Edits to a minibinder against RNA polymerase subunit omega

Our target was the DNA-directed RNA polymerase subunit omega from Lactobacillaceae.

Target sequence: MRITYPSIDDLLEKVDSRYSLSVLAAKRAHQLEAGDPSALKIFKCDKAVGQALEEIEAGKVTVDLSIEA

Starting binder: SIEGLSPEERRHAAGLRETVRIARRHGDSPRDILAEYLSIAEMYAGEDPAFNATLIDLLRRVLASPELFEEIAREAQ

Backbone model:
């Protein structure tokens, strides 16, 4: 009832740590705020970080967290 | 490490360093990433014991204190 966001257990099935989850969600939220196309047609959350979490839960976001340089 | 922190706060500080390290590797602003981490921790407070009041208070203090932020950011690898 009070949970308007994906469960943390579901998110941790998709991302290997709470730290990686926070970086991935923050990076994706920034992209969505910049106008990048969403991976979902409909979001329950109004805030970009919540929308990023919904995309992660759905398995639509795979961001390489490693440095390539 | 951060010398003025309790043992529990030091454990959380290690996670914050990792977050800063990852953010820098991706060319993201560490301050912005930590602000989003705080938002996530506040969303899940009471749902997951890892997102407890100690972590949330540490995040708030790091974001509010240039000195504490710089210490974590300097020690990130």
């Amino acid at each position: 009832m009070r949970i308007t966001y994906p469960s943390i257990d579901d998110l941790l099935e998709k991302v290997d740590s709470r730290y990686s989850l926070s970086v991935l969600a923050a990076k994706r939220a920034h992209q969505l705020e910049a106008g990048d196309p969403s991976a979902l047609k409909i979001f329950k959350c109004d805030k970009a970080v919540g929308q990023a979490l919904e995309e992660i839960e759905a398995g639509k976001v795979t961001v390489d967290l490693s440095i390539e340089a | 490490s951060i010398e003025g922190l309790s043992p529990e706060e030091r454990r959380h500080a290690a996670g914050l360093r990792e977050t800063v390290r990852i953010a820098r590797r991706h060319g993201d602003s560490p301050r912005d990433i930590l602000a989003e981490y705080l938002s996530i921790a506040e969303m899940y407070a009471g749902e997951d014991p890892a997102f407890n009041a100690t972590l949330i208070d540490l995040l708030r203090r790091v974001l509010a204190s240039p000195e504490l932020f710089e210490e974590i950011a300097r020690e990130a690898q």

Nothing was measured in a lab: the structures and the effect of each edit were all computed predictions.

The first mutant changed S to E at position 39, in the binder's second helix, where serine had no consistent contact with the target. The edit was predicted to be neutral for binding. The glutamate leaned on target V49, apparently to little benefit, and the starting design remained the current lead.

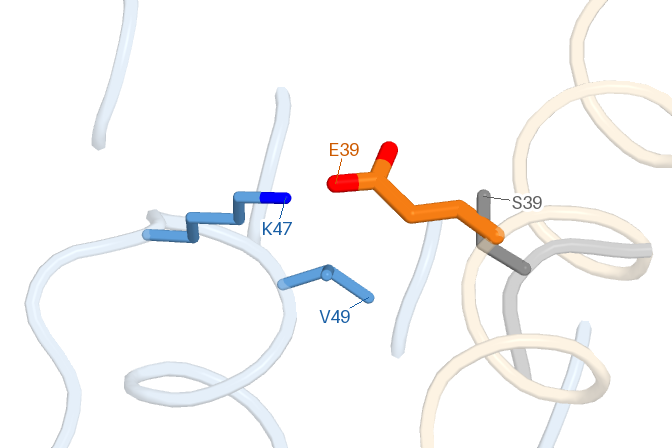
S to E at position 39, with the old side chain gray, the new one orange, and target K47 and V49 blue. Dashes in these pictures mark polar contacts in a single prediction; a bond that most other predictions lack is treated as absent in the text.

Next came D to V at position 28, a loop residue that formed a salt bridge with target K27. In this mutant, the binder's modelled hold on the target was stronger. Valine packed against the same lysine, whose long hydrocarbon stem may have offered more than its charge. This became the current lead.

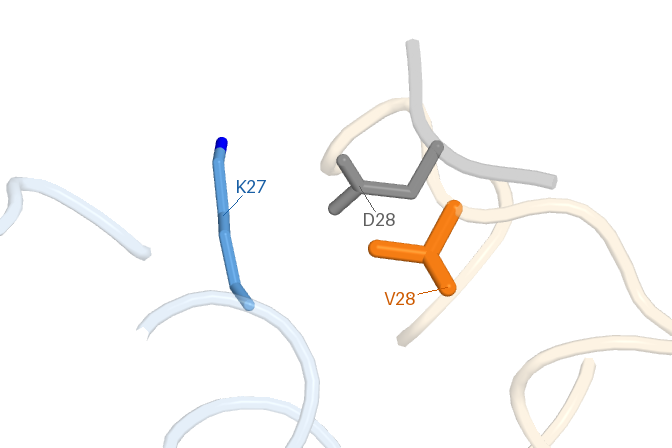
D to V at position 28, beside target K27.

Then Y to Q at position 44 replaced a second-helix tyrosine that rested on target Y5, P6 and L53 and hydrogen-bonded to the P6 backbone. This rendered the binder far less potent in predicted binding. The mutant could not be placed reliably on the target, so we can only infer that the ring was an anchor. The tyrosine stayed.

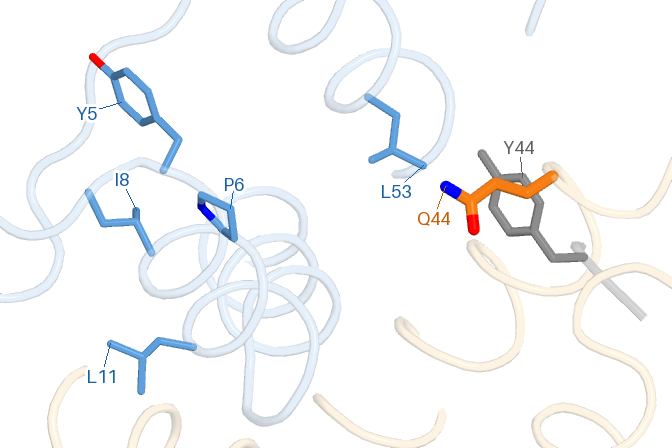
Y to Q at position 44, with target Y5, P6, I8, L11 and L53.

On the same helix, E to V at position 36 changed a glutamate lying against target A26. For binding, the edit was computed to be beneficial. Valine reached both A26 and V49 of the target, although binder Y37 lost target S22 and binder I40 lost target V49. This nonpolar patch probably suited a hydrophobic side chain better than an acid. The current lead now carried both valines.

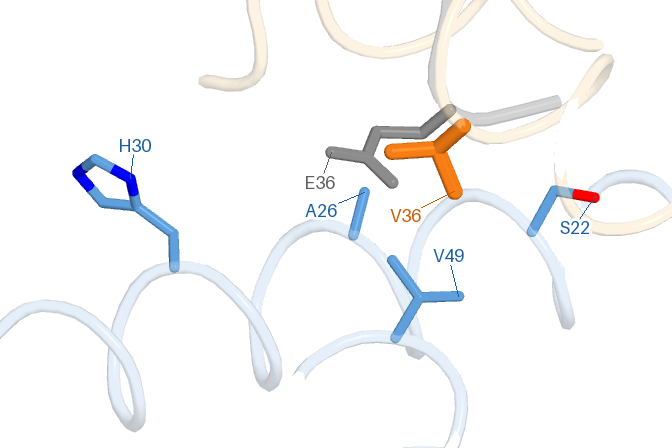
E to V at position 36, with target S22, A26, H30 and V49.

One turn away, I to A at position 33 shortened a side chain packed against target S22 and V23. The predicted verdict was greatly improved binding. Alanine only grazed target S22, V23 and A26, but binder I22 gained target S20, and binder A23 and V28 gained target V23, while binder M43 lost target V49. Removing bulk likely let the neighbors settle closer. This edit joined the current lead.

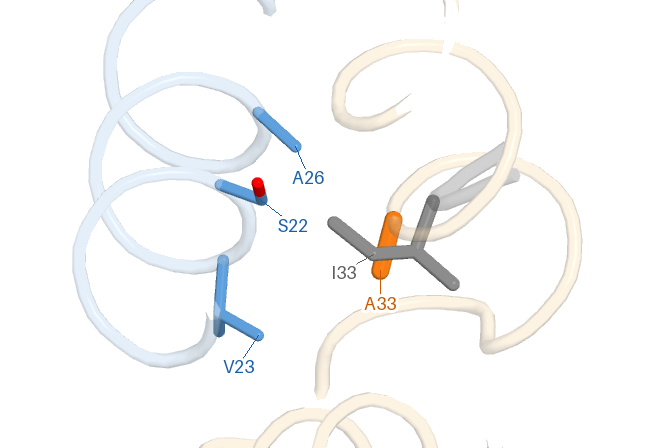
I to A at position 33, facing target S22, V23 and A26.

With I to V at position 40, a second-helix residue touching target L21, S22 and L53 lost one carbon. The edit came out neutral for predicted binding. Valine merely brushed target S22, and the contacts did not explain why that loss cost so little. The current lead kept isoleucine.

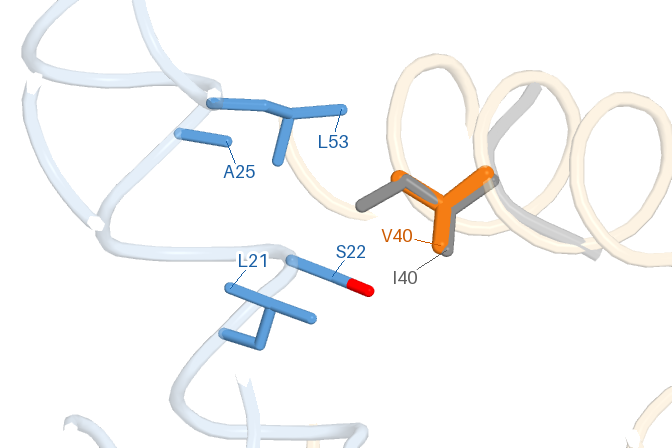
I to V at position 40, with target L21, S22, A25 and L53.

Over in the first helix, H to Q at position 26 changed a residue whose backbone hydrogen-bonded to target K27. The binder's expected hold was unchanged. Glutamine kept that bond, presumably because it required no particular side chain, and added contact with target V23. The edit was not carried forward.

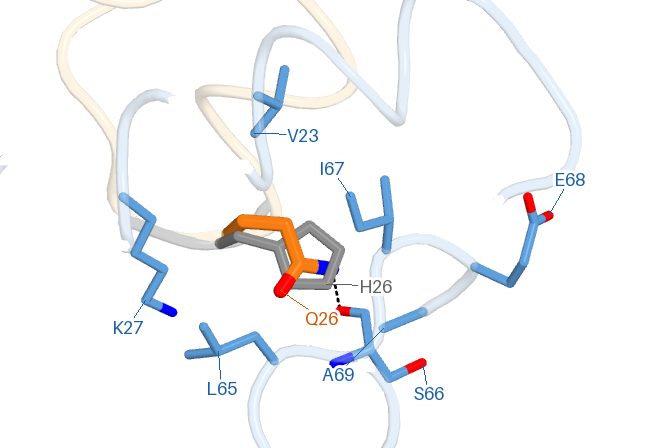
H to Q at position 26, with target residues including V23, K27 and L65.

Also in that helix, E to D at position 18 shortened an acid resting on target Y19. This left the binder neither more nor less potent in modelled binding. Aspartate still reached the tyrosine, so the extra length seemed unnecessary. The current lead stood.

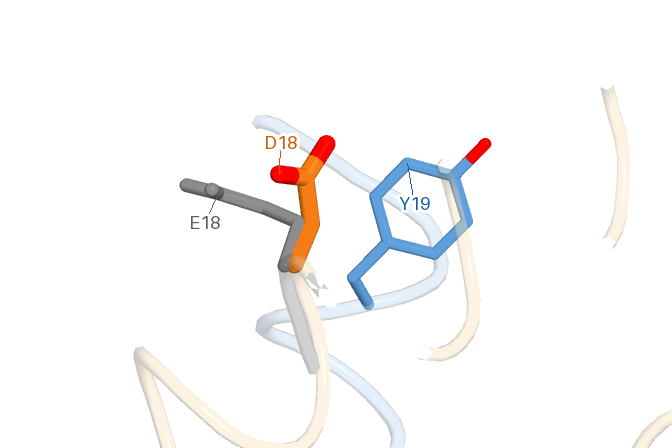
E to D at position 18, beside target Y19.

H to I at position 26 brought us back to the histidine with the backbone bond to target K27. For predicted binding, this edit was neutral. Isoleucine preserved the bond and met target V23, V63 and L65. As with glutamine, added packing here seemed to count for little, and histidine stayed.

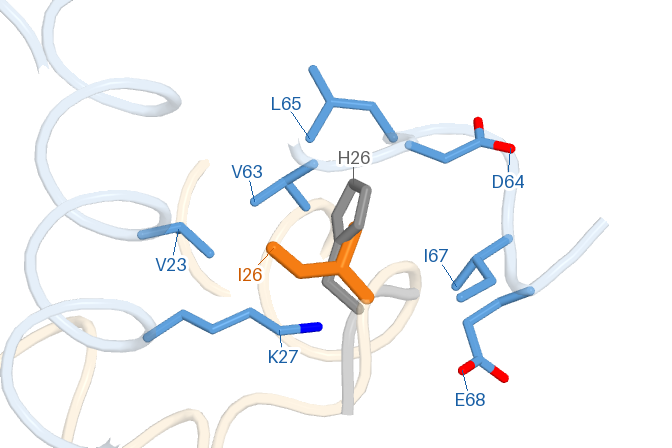
H to I at position 26, with target residues including V23, K27, V63 and L65.

F to D at position 51 replaced a loop phenylalanine that lay against target I8 and R18. The computed verdict was much worse binding. Aspartate found no lasting partner, despite the arginine's positive charge. Binder V36, Y37 and Y44 each lost contact with part of the target, though binder H26 and A33 gained some. The ring had probably secured this end of the interface through nonpolar packing, and it was retained.

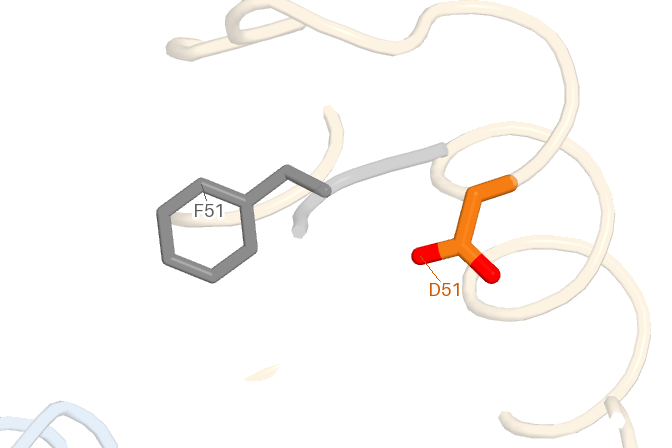
F to D at position 51, with the old binder laid onto the new pose and no target residue near enough to draw.

In the second helix, Y to H at position 37 exchanged a ring that sat against target Y19 and S22. The edit was modelled as neutral for binding. Histidine touched the same pair, suggesting that a smaller aromatic ring could do the job. The current lead was unaltered.

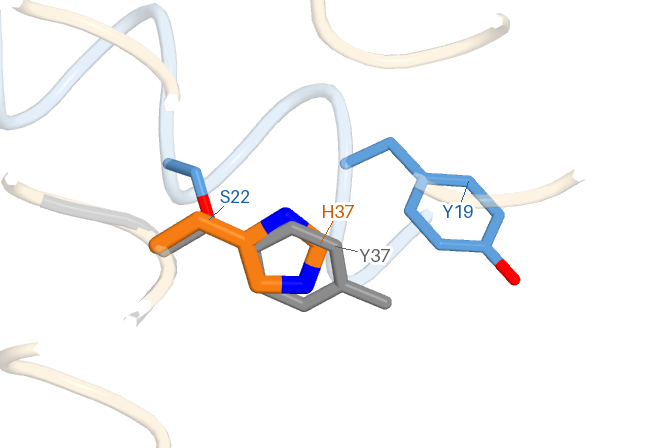
Y to H at position 37, beside target Y19 and S22.

I to L at position 22 reshaped a first-helix side chain contacting target Y19, S20 and V23. In this mutant, the predicted hold stayed about the same. Leucine kept only target Y19, and binder A23 lost target V23, so those extra contacts may have been dispensable. Isoleucine remained.

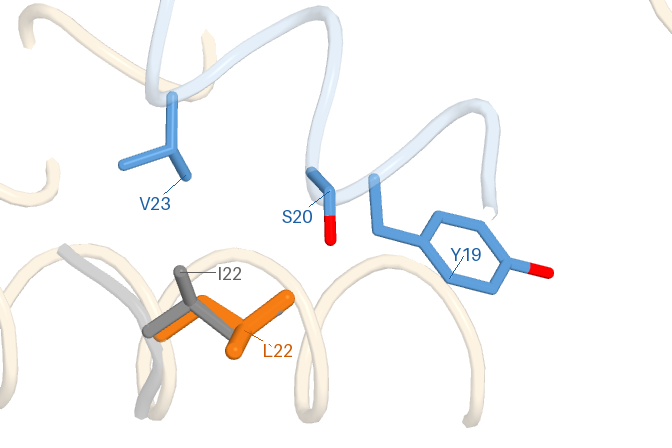
I to L at position 22, with target Y19, S20 and V23.

D to T at position 48 removed a loop acid that touched target I8 and formed a salt bridge with target R18. It made the binder no more or less potent in computed binding. Threonine kept the I8 contact without the bridge, while binder Y37 now packed against R18 and hydrogen-bonded to it, perhaps compensating. The edit was not adopted.

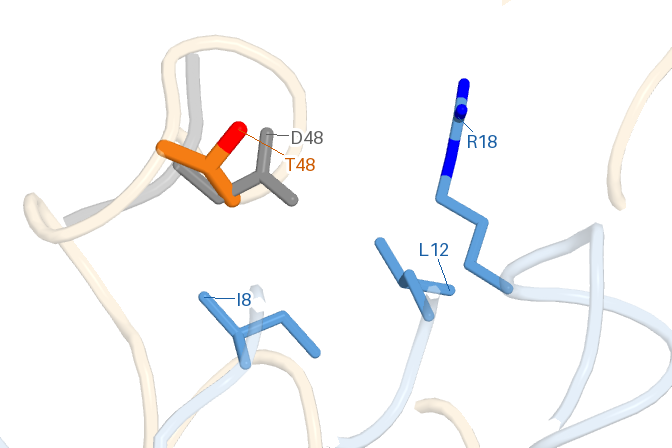
D to T at position 48, with target I8, L12 and R18.

T to W at position 19 enlarged a first-helix residue that only skimmed target Y19 and V23. For binding, this was predicted to be highly detrimental. Tryptophan packed against both and hydrogen-bonded to target S22, but binder I22 lost target S20 and binder I40 lost target L21. Although binder H26 gained target V23, the bulky ring may have kept the helices from seating properly. Threonine stayed.

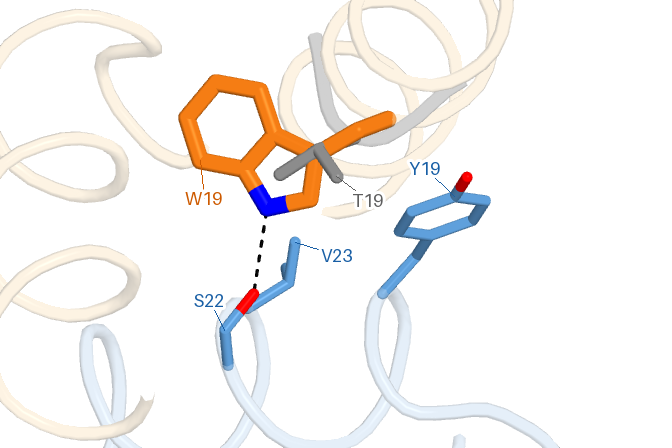
T to W at position 19, facing target Y19, S22 and V23.

L to M at position 16 changed a first-helix residue with no regular partner on the target. The verdict was that modelled binding held steady. Methionine likewise stayed out of contact, probably explaining the result, although binder H26 gained a hydrogen bond to the backbone of target L65. The current lead kept leucine.

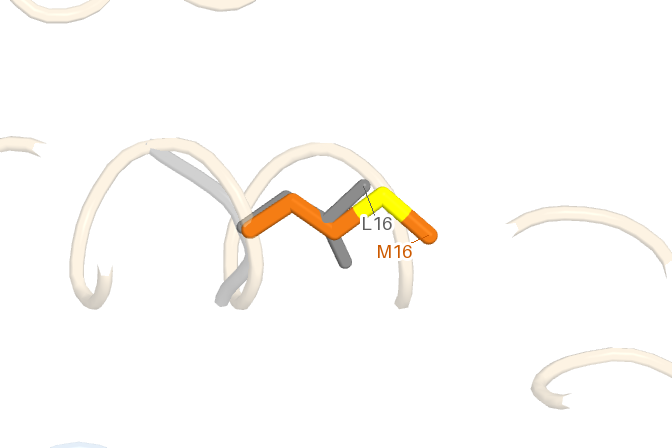
L to M at position 16, with no target residue near enough to draw.

Y to E at position 37 put an acid in place of the ring against target Y19 and S22. The edit was unfavorable for predicted binding. Glutamate kept only S22. Binder H26 lost its bond to target K27, and binder Y44 lost target S7 and L11, though binder A33 and M43 gained contacts. Since histidine had been tolerated, the likely cost was losing a ring against target Y19. Tyrosine was kept.

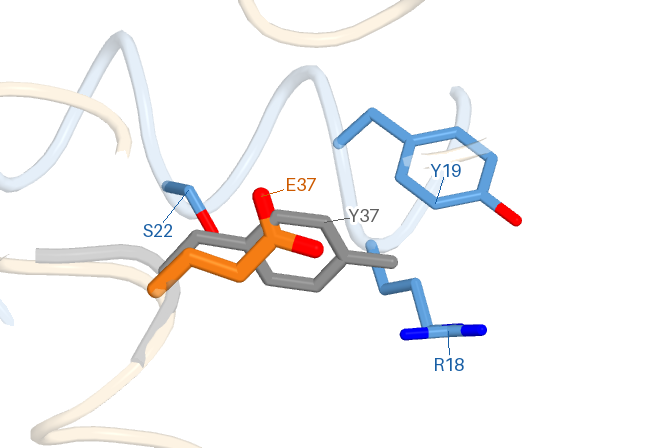
Y to E at position 37, with target R18, Y19 and S22.

The best design overall therefore combined D to V at position 28, I to A at position 33 and E to V at position 36. It was predicted to bind far better than the start, with a confidently modelled interface.

Final binder: SIEGLSPEERRHAAGLRETVRIARRHGVSPRDALAVYLSIAEMYAGEDPAFNATLIDLLRRVLASPELFEEIAREAQ

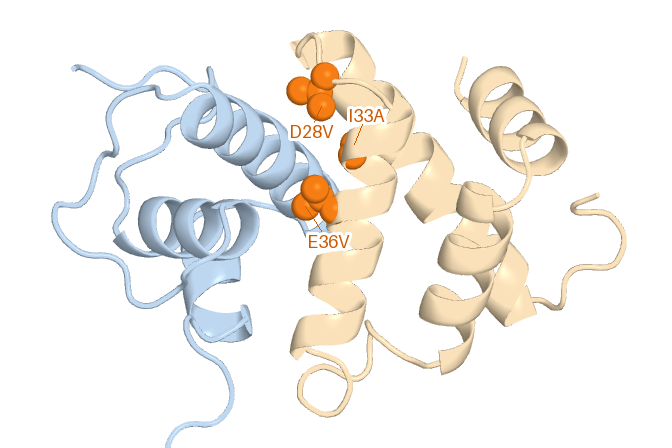
The whole final complex, with the target pale blue, the binder pale orange, and side chains that differ from the start as orange spheres.

So what did this target want from a binder? The predictions favored aromatic side chains at three places: tyrosine at 44 against the target's stretch from T4 to L11, phenylalanine at 51 against target I8 and R18, and tyrosine or histidine at 37 against target Y19 and S22. They also favored compact nonpolar residues along the target helix bearing V23, A26 and K27, namely valines at binder positions 28 and 36 and, above all, alanine at 33.

Binder positions 18, 22, 26, 40 and 48 contributed contacts but tolerated the substitutions tried. The things to avoid, by these predictions, were glutamine at 44, acids at 37 and 51, and bulk at 19 or 33, where a side chain that touched more of the target went with a poorer overall fit.